Scientist: The target is a bacterial VOC domain-containing protein: MQIRHVIIKVDDQDKALAFYTSVLGFRKSQDRPGRVRWLTVASPRGPKGVELVLESNAHAPARASQKALYDAVFPAAILSTKDIAAEYQRLKGLGVKFRGKPKKMGSSTFVFFDDTCGNYIVLLQSEP

The starting design is a 64-residue minibinder: SYAELIANAPSPEGAMATLIAEGRQAFLEVLLYGDQLPPAVRRRNERLARDVSDFLRDPMRDDQ

Predicted starting complex, target first:
Amino acid sequence: MQIRHVIIKVDDQDKALAFYTSVLGFRKSQDRPGRVRWLTVASPRGPKGVELVLESNAHAPARASQKALYDAVFPAAILSTKDIAAEYQRLKGLGVKFRGKPKKMGSSTFVFFDDTCGNYIVLLQSEP
Amino acid sequence: SYAELIANAPSPEGAMATLIAEGRQAFLEVLLYGDQLPPAVRRRNERLARDVSDFLRDPMRDDQ
Repeated sequence: MQIRHVIIKVDDQDKALAFYTSVLGFRKSQDRPGRVRWLTVASPRGPKGVELVLESNAHAPARASQKALYDAVFPAAILSTKDIAAEYQRLKGLGVKFRGKPKKMGSSTFVFFDDTCGNYIVLLQSEP
Repeated sequence: SYAELIANAPSPEGAMATLIAEGRQAFLEVLLYGDQLPPAVRRRNERLARDVSDFLRDPMRDDQ
């Protein structure tokens, strides 16, 4: 069995699509209209067949829970890169808000950014 | 410290992910069920959630 879809909750799917594609560099994969819009993005860097579902948090209980976690800085996801220094500079130049600078802890380096969609995301490099 | 725990773990990524999950779970238990928790359990969860949240805010110090 393989991982196919991973869900992240977002406050606005159009805003999320723009951020995850134009800013983060993901590609739109699926976009099916309906009462529940099925919207996915995929990394051009892989892994193949894995897609991030940008799912609406429009319902009040889900939205309230997400806001509370965001205000307490509990991240929604961990995304990895092979070069966190380059990615940090690139994203910062595009106006992405980070919490501090990348911090090395053993063989891993971490930094948090705001996805503008109600989430903090951990950006990770596990290897130099 | 949490930073030392993560740095010395066999998998710093796994240690960070576990710390986030434990803090998040403690935070949500207080948020959703706070007054229904035994007082000692509530206090432990509040302390854990606060300690992890403070660490997550603080790893971003850039004036060092």

How does it sit on the target?

Colleague: Every structure and binding outcome here is a computed prediction, not a measurement. The binder uses three helices. Ile6 and Ala7 on the first rest against target Met105. On the second, Glu13 reaches target Leu124 and Ser126, Met16 meets target Met105 and Phe110, and Ile20 lies on target Pro75. Further along, binder Arg24, Phe27, Leu28 and Leu31 cover the target surface around Ala68, Leu69 and Phe74. The third helix runs from target Phe74 toward Phe112 and Arg99.

Scientist: What is the impact of F27A on binding strength?

Colleague: Predicted binding strength decreases. Binder Phe27 spans target Ala68, Leu69, Ala72 and Phe74, whereas alanine reaches only Phe74. Binder Arg24 gains a hydrogen bond to the backbone of target Pro75, but that apparently cannot make up for uncovering a hydrophobic patch. The starting design remains the incumbent, the best so far, on which each candidate is built.

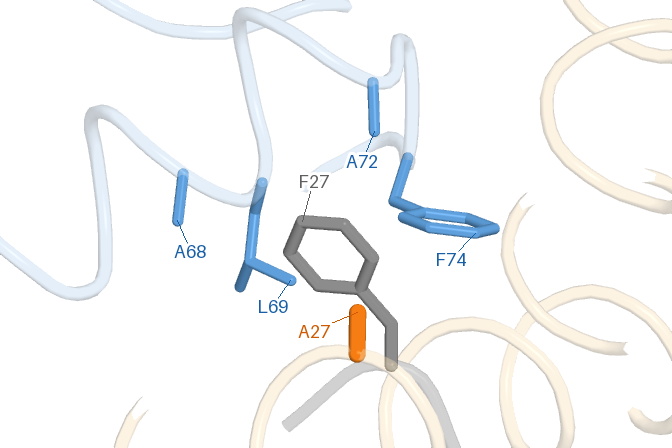
F27A beside target Ala68, Leu69, Ala72 and Phe74, with the old side chain gray, the new one orange and target residues blue. Each close-up shows one of several predicted models, with close polar atoms joined by dashes; the discussion ignores those that don't recur across predictions.

Scientist: What follows from A3Y+M60W?

Colleague: Improvement, as modelled, so this becomes the incumbent. In the first helix, Ala3 only grazes target Lys103 and Met105, while tyrosine lies against both and hydrogen-bonds to the backbone of target Lys104. In the third, Trp60 trades methionine's contacts with target Arg99 and Gly100 for Lys103, Met105, Phe110 and Val111, keeping Phe112. Both rings offer more surface to bury, but this candidate cannot separate their contributions.

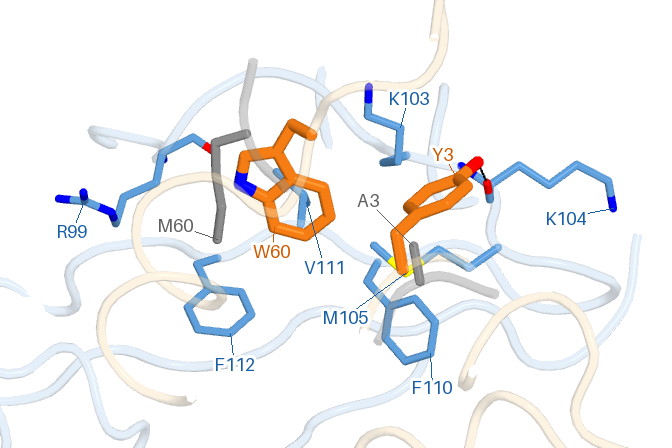
A3Y+M60W with target Lys103, Lys104, Met105, Phe110 and Phe112.

Scientist: Gain, loss or no change from R57N?

Colleague: A predicted loss. Arg57, on the binder's third helix, touches target Val73 and hydrogen-bonds to the backbone of target Asp71. Asparagine keeps Val73, gives up Asp71, and replaces a like-charge encounter with target Arg99 with hydrogen bonds. That sounds a reasonable trade, so the contacts do not readily explain the result.

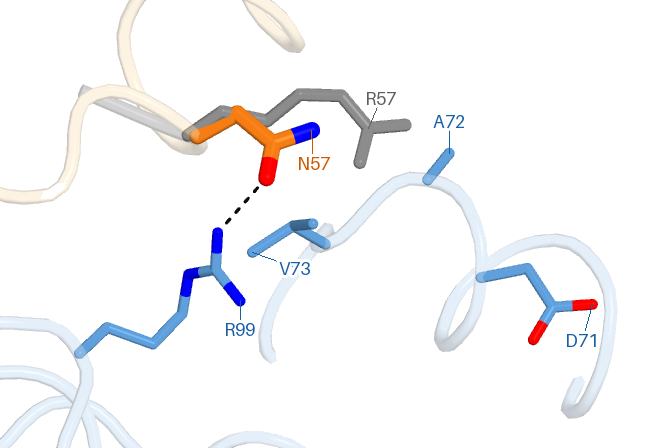
R57N with target Asp71, Ala72, Val73 and Arg99.

Scientist: How would A9S+F27A+R44E change engagement with the target?

Colleague: It is expected to weaken engagement. Binder positions 9, in a loop, and 44, in the third helix, have no lasting target contact before or after. Ala27 again keeps only target Phe74, and binder Tyr3 loses its hydrogen bond. The missing ring is the likely cause, since F27A is also unfavorable alone.

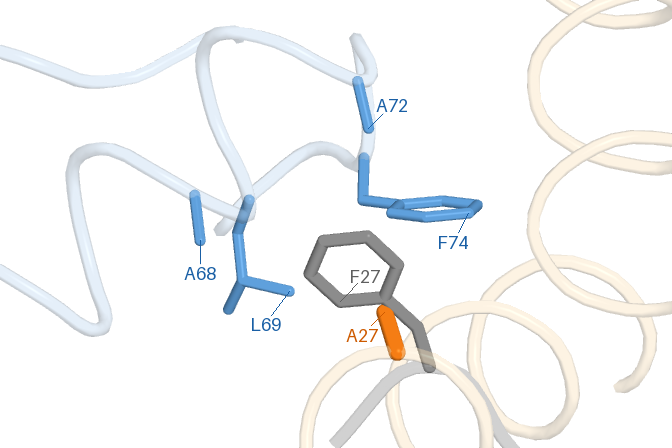
F27A with target Ala68, Leu69, Ala72 and Phe74.

Scientist: What does I20V+R24W+S53M do to binding strength?

Colleague: Predicted strength falls sharply, and the binder can no longer be placed reliably. In the incumbent, Ile20 meets target Pro75, Arg24 lies along target Leu69 and Phe74, and Ser53 hydrogen-bonds to the backbone of target Ala72. Shrinking one side chain and enlarging two may spoil the fit around this target loop, but no single mutation can be blamed.

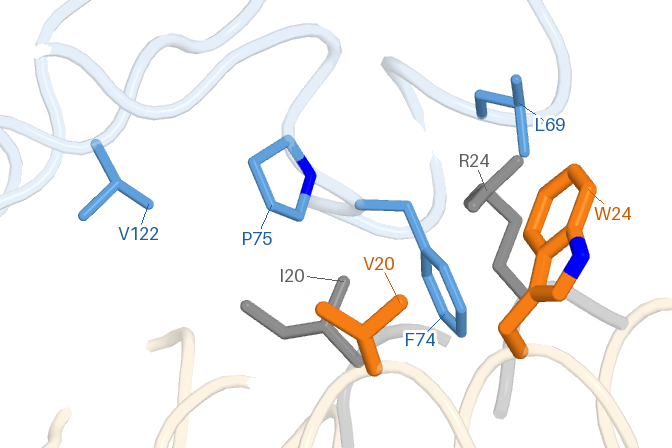
I20V+R24W with target Leu69, Phe74, Pro75 and Val122.

Scientist: How would you sum up I20E+R61M?

Colleague: A steep predicted decline, again without a dependable bound arrangement. Arg61, in the binder's tail, has no stable target contact to lose. Suspicion falls more on binder position 20, where a charged glutamate replaces the hydrocarbon covering target Pro75, though this pair does not isolate it.

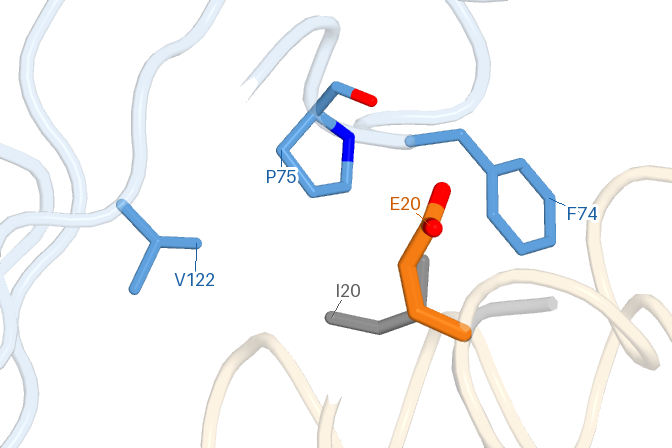
I20E with target Phe74, Pro75 and Val122.

Scientist: Is the reversion W60M a gain, a loss or neither?

Colleague: Essentially no predicted change, so the incumbent keeps Trp60. Methionine here touches only target Lys103, giving up Met105, Phe110, Val111 and Phe112. The tryptophan's broad footprint apparently adds little, which points to binder Tyr3 as the source of the earlier gain.

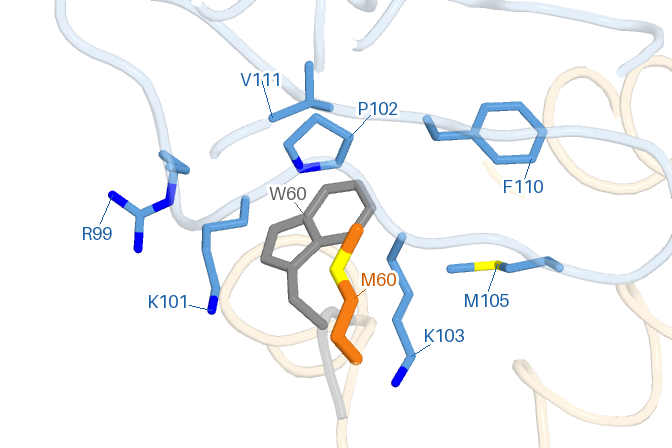
W60M with target Arg99, Lys103, Met105, Phe110 and Val111.

Scientist: What happens to engagement with Y3A+A7E+R24K?

Colleague: It weakens in the prediction. Binder Ala3 loses the tyrosine's hold on target Lys103 through Met105, and binder Met16 also leaves Met105. Glu7 still touches that target methionine, though it brings charge to a nonpolar neighbor. Binder Lys24 keeps arginine's packing and adds a hydrogen bond to the backbone of target Pro75. The visible losses center on Met105, but any of the mutations could contribute.

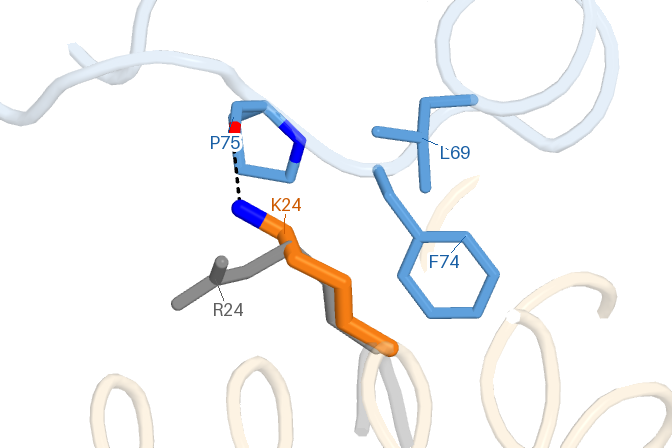
R24K with target Leu69, Phe74 and Pro75.

Scientist: And the impact of Y3A alone?

Colleague: Computed binding strength decreases. Alanine scarcely reaches target Lys103 and Met105, and the hydrogen bond to the backbone of target Lys104 disappears. A new bond from the backbone of binder Pro59 to Lys103 does not make up the difference. This isolates the tyrosine's value, which probably comes from combining a broad ring with a hydroxyl.

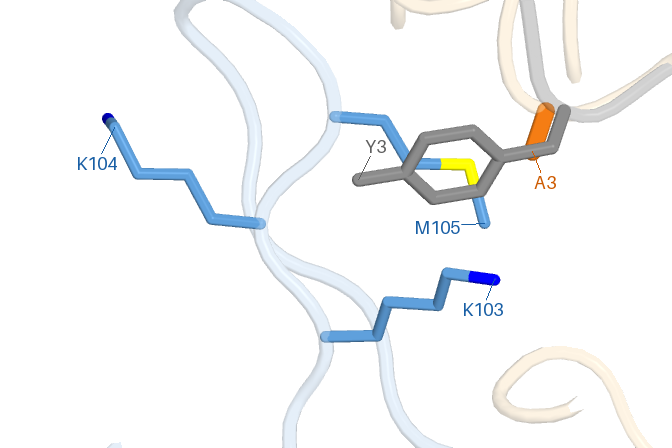
Y3A with target Lys103, Lys104 and Met105.

Scientist: Briefly, what is the consequence of P59V?

Colleague: Predicted improvement, and Val59 joins Tyr3 and Trp60 in the incumbent. The proline, near the end of the third helix, only brushes target Lys103 and Met105, whereas valine settles against Lys103. Binder Trp60 adds hydrogen bonds to target Arg99 and Phe110, and binder Met16 shifts from target Met105 to Phe112. Removing proline's backbone constraint may let this helix end seat better.

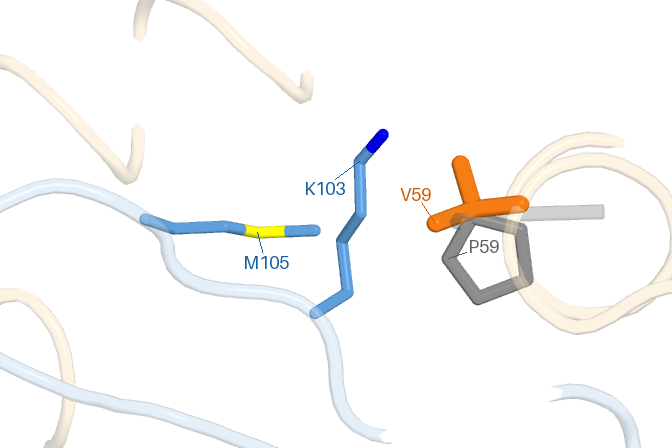
P59V with target Lys103 and Met105.

Scientist: Gain, loss or no change from E13A+L56I+W60M?

Colleague: A computed gain, and all three are carried forward. Binder Ala13 stays on target Leu124 and exchanges glutamate's hydrogen bond to target Ser126 for one from its own backbone to target Ser108. Ile56 keeps leucine's target partners, Val73, Phe74 and Phe112. Binder Met60 now lies among target Val73, Arg99, Phe112 and Tyr120, with a backbone bond to Gly100.

Elsewhere, binder Ile6 reaches target Phe110 and binder Arg24 bonds to the backbone of target Pro75, while binder Tyr3 loses its hydrogen bond. W60M alone is neutral in the earlier setting, so the benefit may come from the other mutations or from their combined repacking.

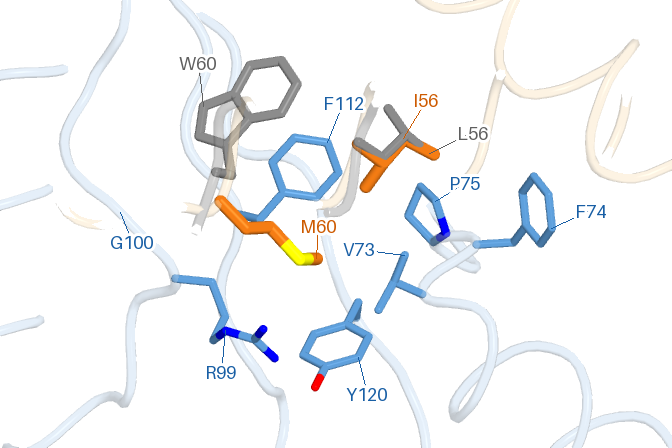
L56I+W60M with target Val73, Phe74, Arg99, Gly100, Phe112 and Tyr120.

Scientist: How would P12L+A13F+D58K alter engagement?

Colleague: It greatly weakens modelled engagement. At the start of the second helix, Leu12 meets target Met105 and Gly106, and Phe13 spreads over target Ile78, Ser108, Phe110, Val122 and Leu124. Binder Lys58 makes no lasting contact. Meanwhile binder Ile6 leaves Phe110, Ala7 leaves Met105 and Arg24 loses its hydrogen bond. The added bulk may make local contacts at the expense of the overall fit.

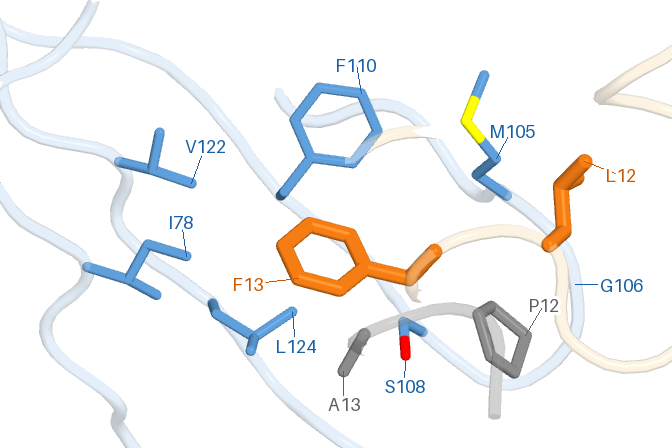
P12L+A13F with target Ile78, Met105, Gly106, Phe110 and Leu124.

Scientist: How does binding strength respond to A7L+A17Y+R24E?

Colleague: It is predicted to drop steeply. Binder Leu7 stays on target Met105. Tyr17, on the second helix, reaches target Ile78 and Leu124, but binder Ala13 loses both Leu124 and its bond to target Ser108. Binder Glu24 still lies along target Leu69 and Phe74, yet cannot donate arginine's hydrogen bond to Pro75. Crowding and charge reversal are both plausible causes.

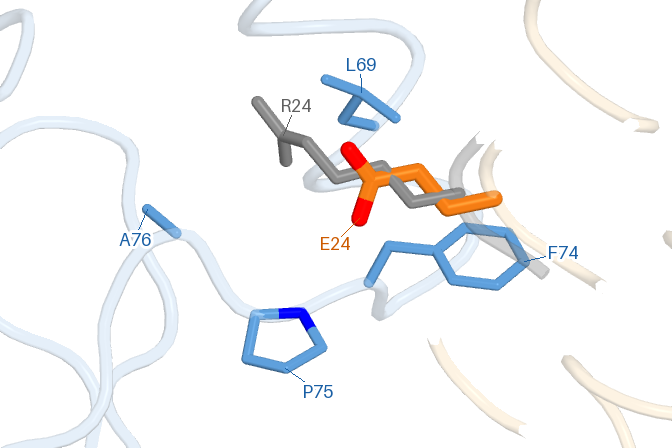
R24E with target Leu69, Phe74, Pro75 and Ala76.

Scientist: What is the consequence of L28V?

Colleague: None, or nearly none, in the prediction, so the incumbent keeps Leu28. This second-helix leucine rests on target Leu69, which the shorter valine hardly reaches. The contact seems dispensable, perhaps because binder Arg24 and Phe27 also cover Leu69.

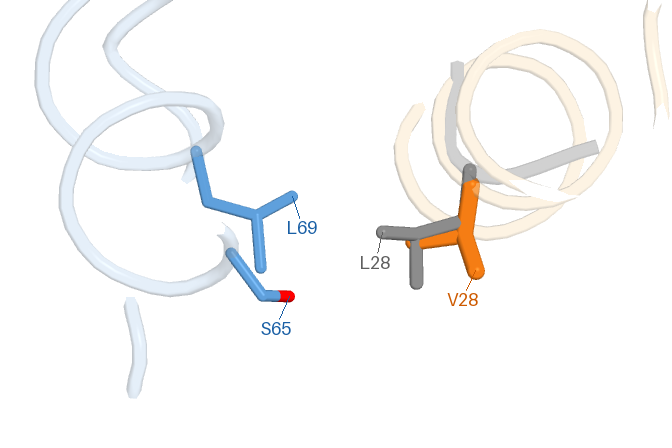
L28V with target Ser65 and Leu69.

Scientist: Does L28I+I56A bring a gain, a loss or no change?

Colleague: A modelled loss. Binder Ile28 only skims target Leu69, much like the tolerated valine. Binder Ala56 keeps target Val73 and Phe112 but no longer reaches Phe74, and binder Arg24 loses its hydrogen bond. Position 56 is the likelier cause, as alanine would underfill a hydrophobic space that leucine or isoleucine occupies.

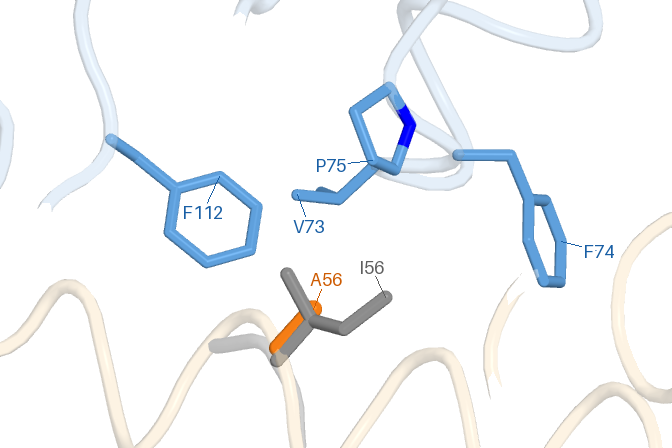
I56A with target Val73, Phe74, Pro75 and Phe112.

Scientist: How would R57K affect engagement?

Colleague: It leaves predicted engagement about the same, and binder Arg57 stays. Lysine keeps the contact with target Val73 but lacks the hydrogen bond to target Asp71. Asparagine also lacks that bond and fares worse, so side-chain length or positive charge may matter more than the bond itself.

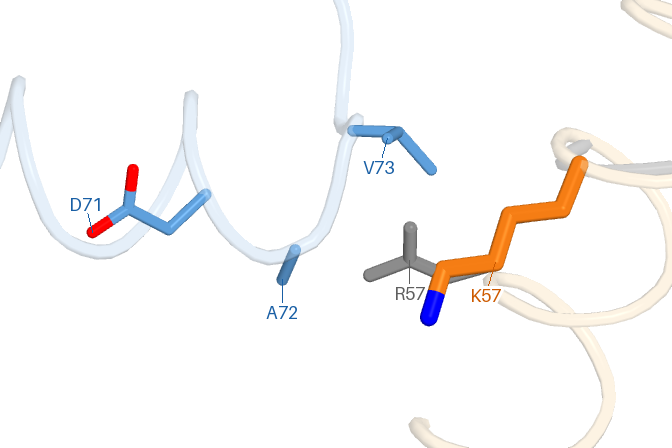
R57K with target Asp71, Ala72 and Val73.

Scientist: What is the impact of F55H on binding strength?

Colleague: Expected strength decreases greatly. Phe55, on the third helix, presses against target Met105, while histidine finds no stable contact. The first helix suffers too: Tyr3 and Ile6 leave Met105, and Ile6 also leaves target Phe110. The phenyl ring probably supports a hydrophobic cluster that a smaller, more polar ring cannot hold together.

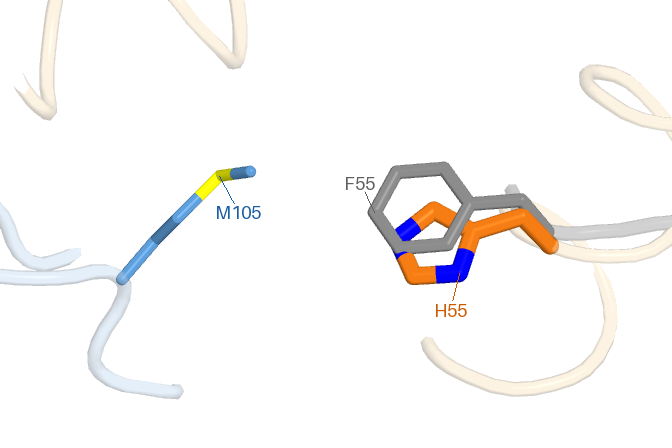
F55H with target Met105.

Scientist: What is the short verdict on R61K?

Colleague: No appreciable predicted effect, so the incumbent stands. Either side chain in the binder's tail only grazes target Gly100 and Lys103, and a swap that preserves charge presumably has little to disturb there.

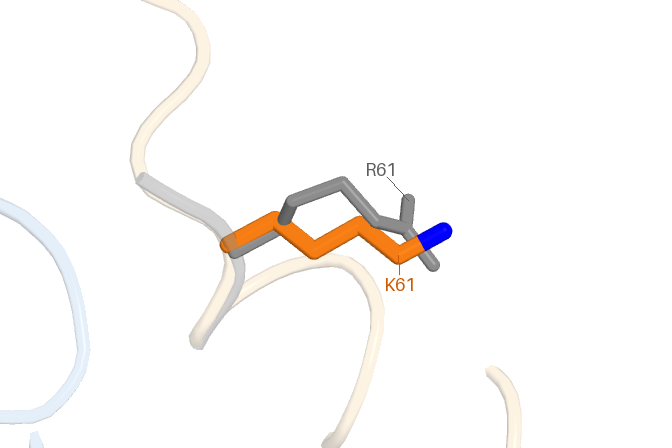
R61K, with no target residue near enough to be drawn.

Scientist: Gain, loss or no change from I20E alone?

Colleague: A large predicted loss. Binder Glu20 still touches target Pro75, but binder Arg24 loses its hydrogen bond to that proline's backbone. The likely cost is pulling a carboxylate out of water and onto a nonpolar surface. This mutation could by itself account for the result of I20E+R61M.

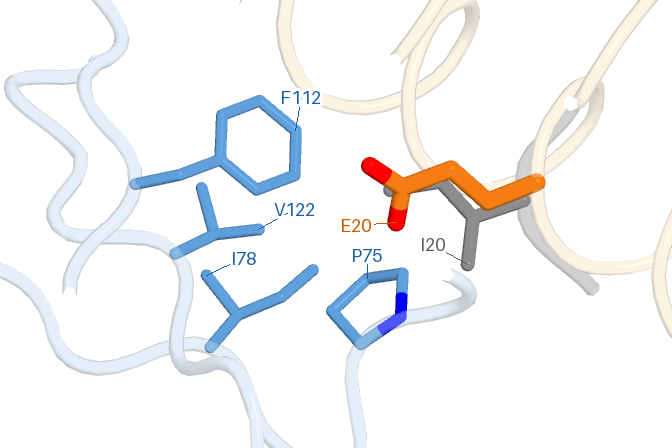
I20E with target Pro75, Ile78, Phe112 and Val122.

Scientist: Which design is best overall?

Colleague: The incumbent carrying A3Y+E13A+L56I+P59V, with position 60 back at methionine. It is predicted to bind far better than the start, and its interface is modelled with confidence: SYYELIANAPSPAGAMATLIAEGRQAFLEVLLYGDQLPPAVRRRNERLARDVSDFIRDVMRDDQ

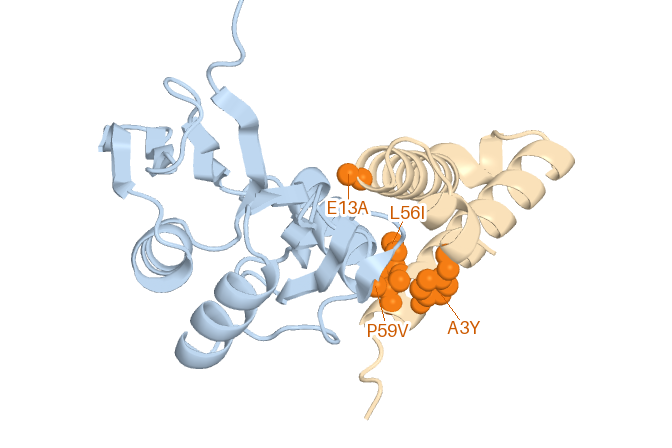
The whole final complex, with the target pale blue, the binder pale orange and the side chains that differ from the start as orange spheres.

Scientist: So what does this target want from a binder?

Colleague: The predictions favor hydrophobic cover of two regions. Around target Leu69, Phe74 and Pro75, the binder does best with an aromatic Phe27, a nonpolar Ile20 and probably a full-sized aliphatic side chain at 56. Around target Lys103 and Met105, they favor binder Tyr3 and Phe55, with valine over proline at 59. Binder position 57 suits a long, positive side chain, while 28 and 61 tolerate conservative swaps and 60 accepts methionine or tryptophan.

They disfavor negative charge at binder position 20, histidine at 55, asparagine at 57 and trimming the rings at 3 or 27. Less certainly, because those mutations come in combinations, they also advise against added bulk at 12, 13 and 17, and against tryptophan or glutamate in place of Arg24.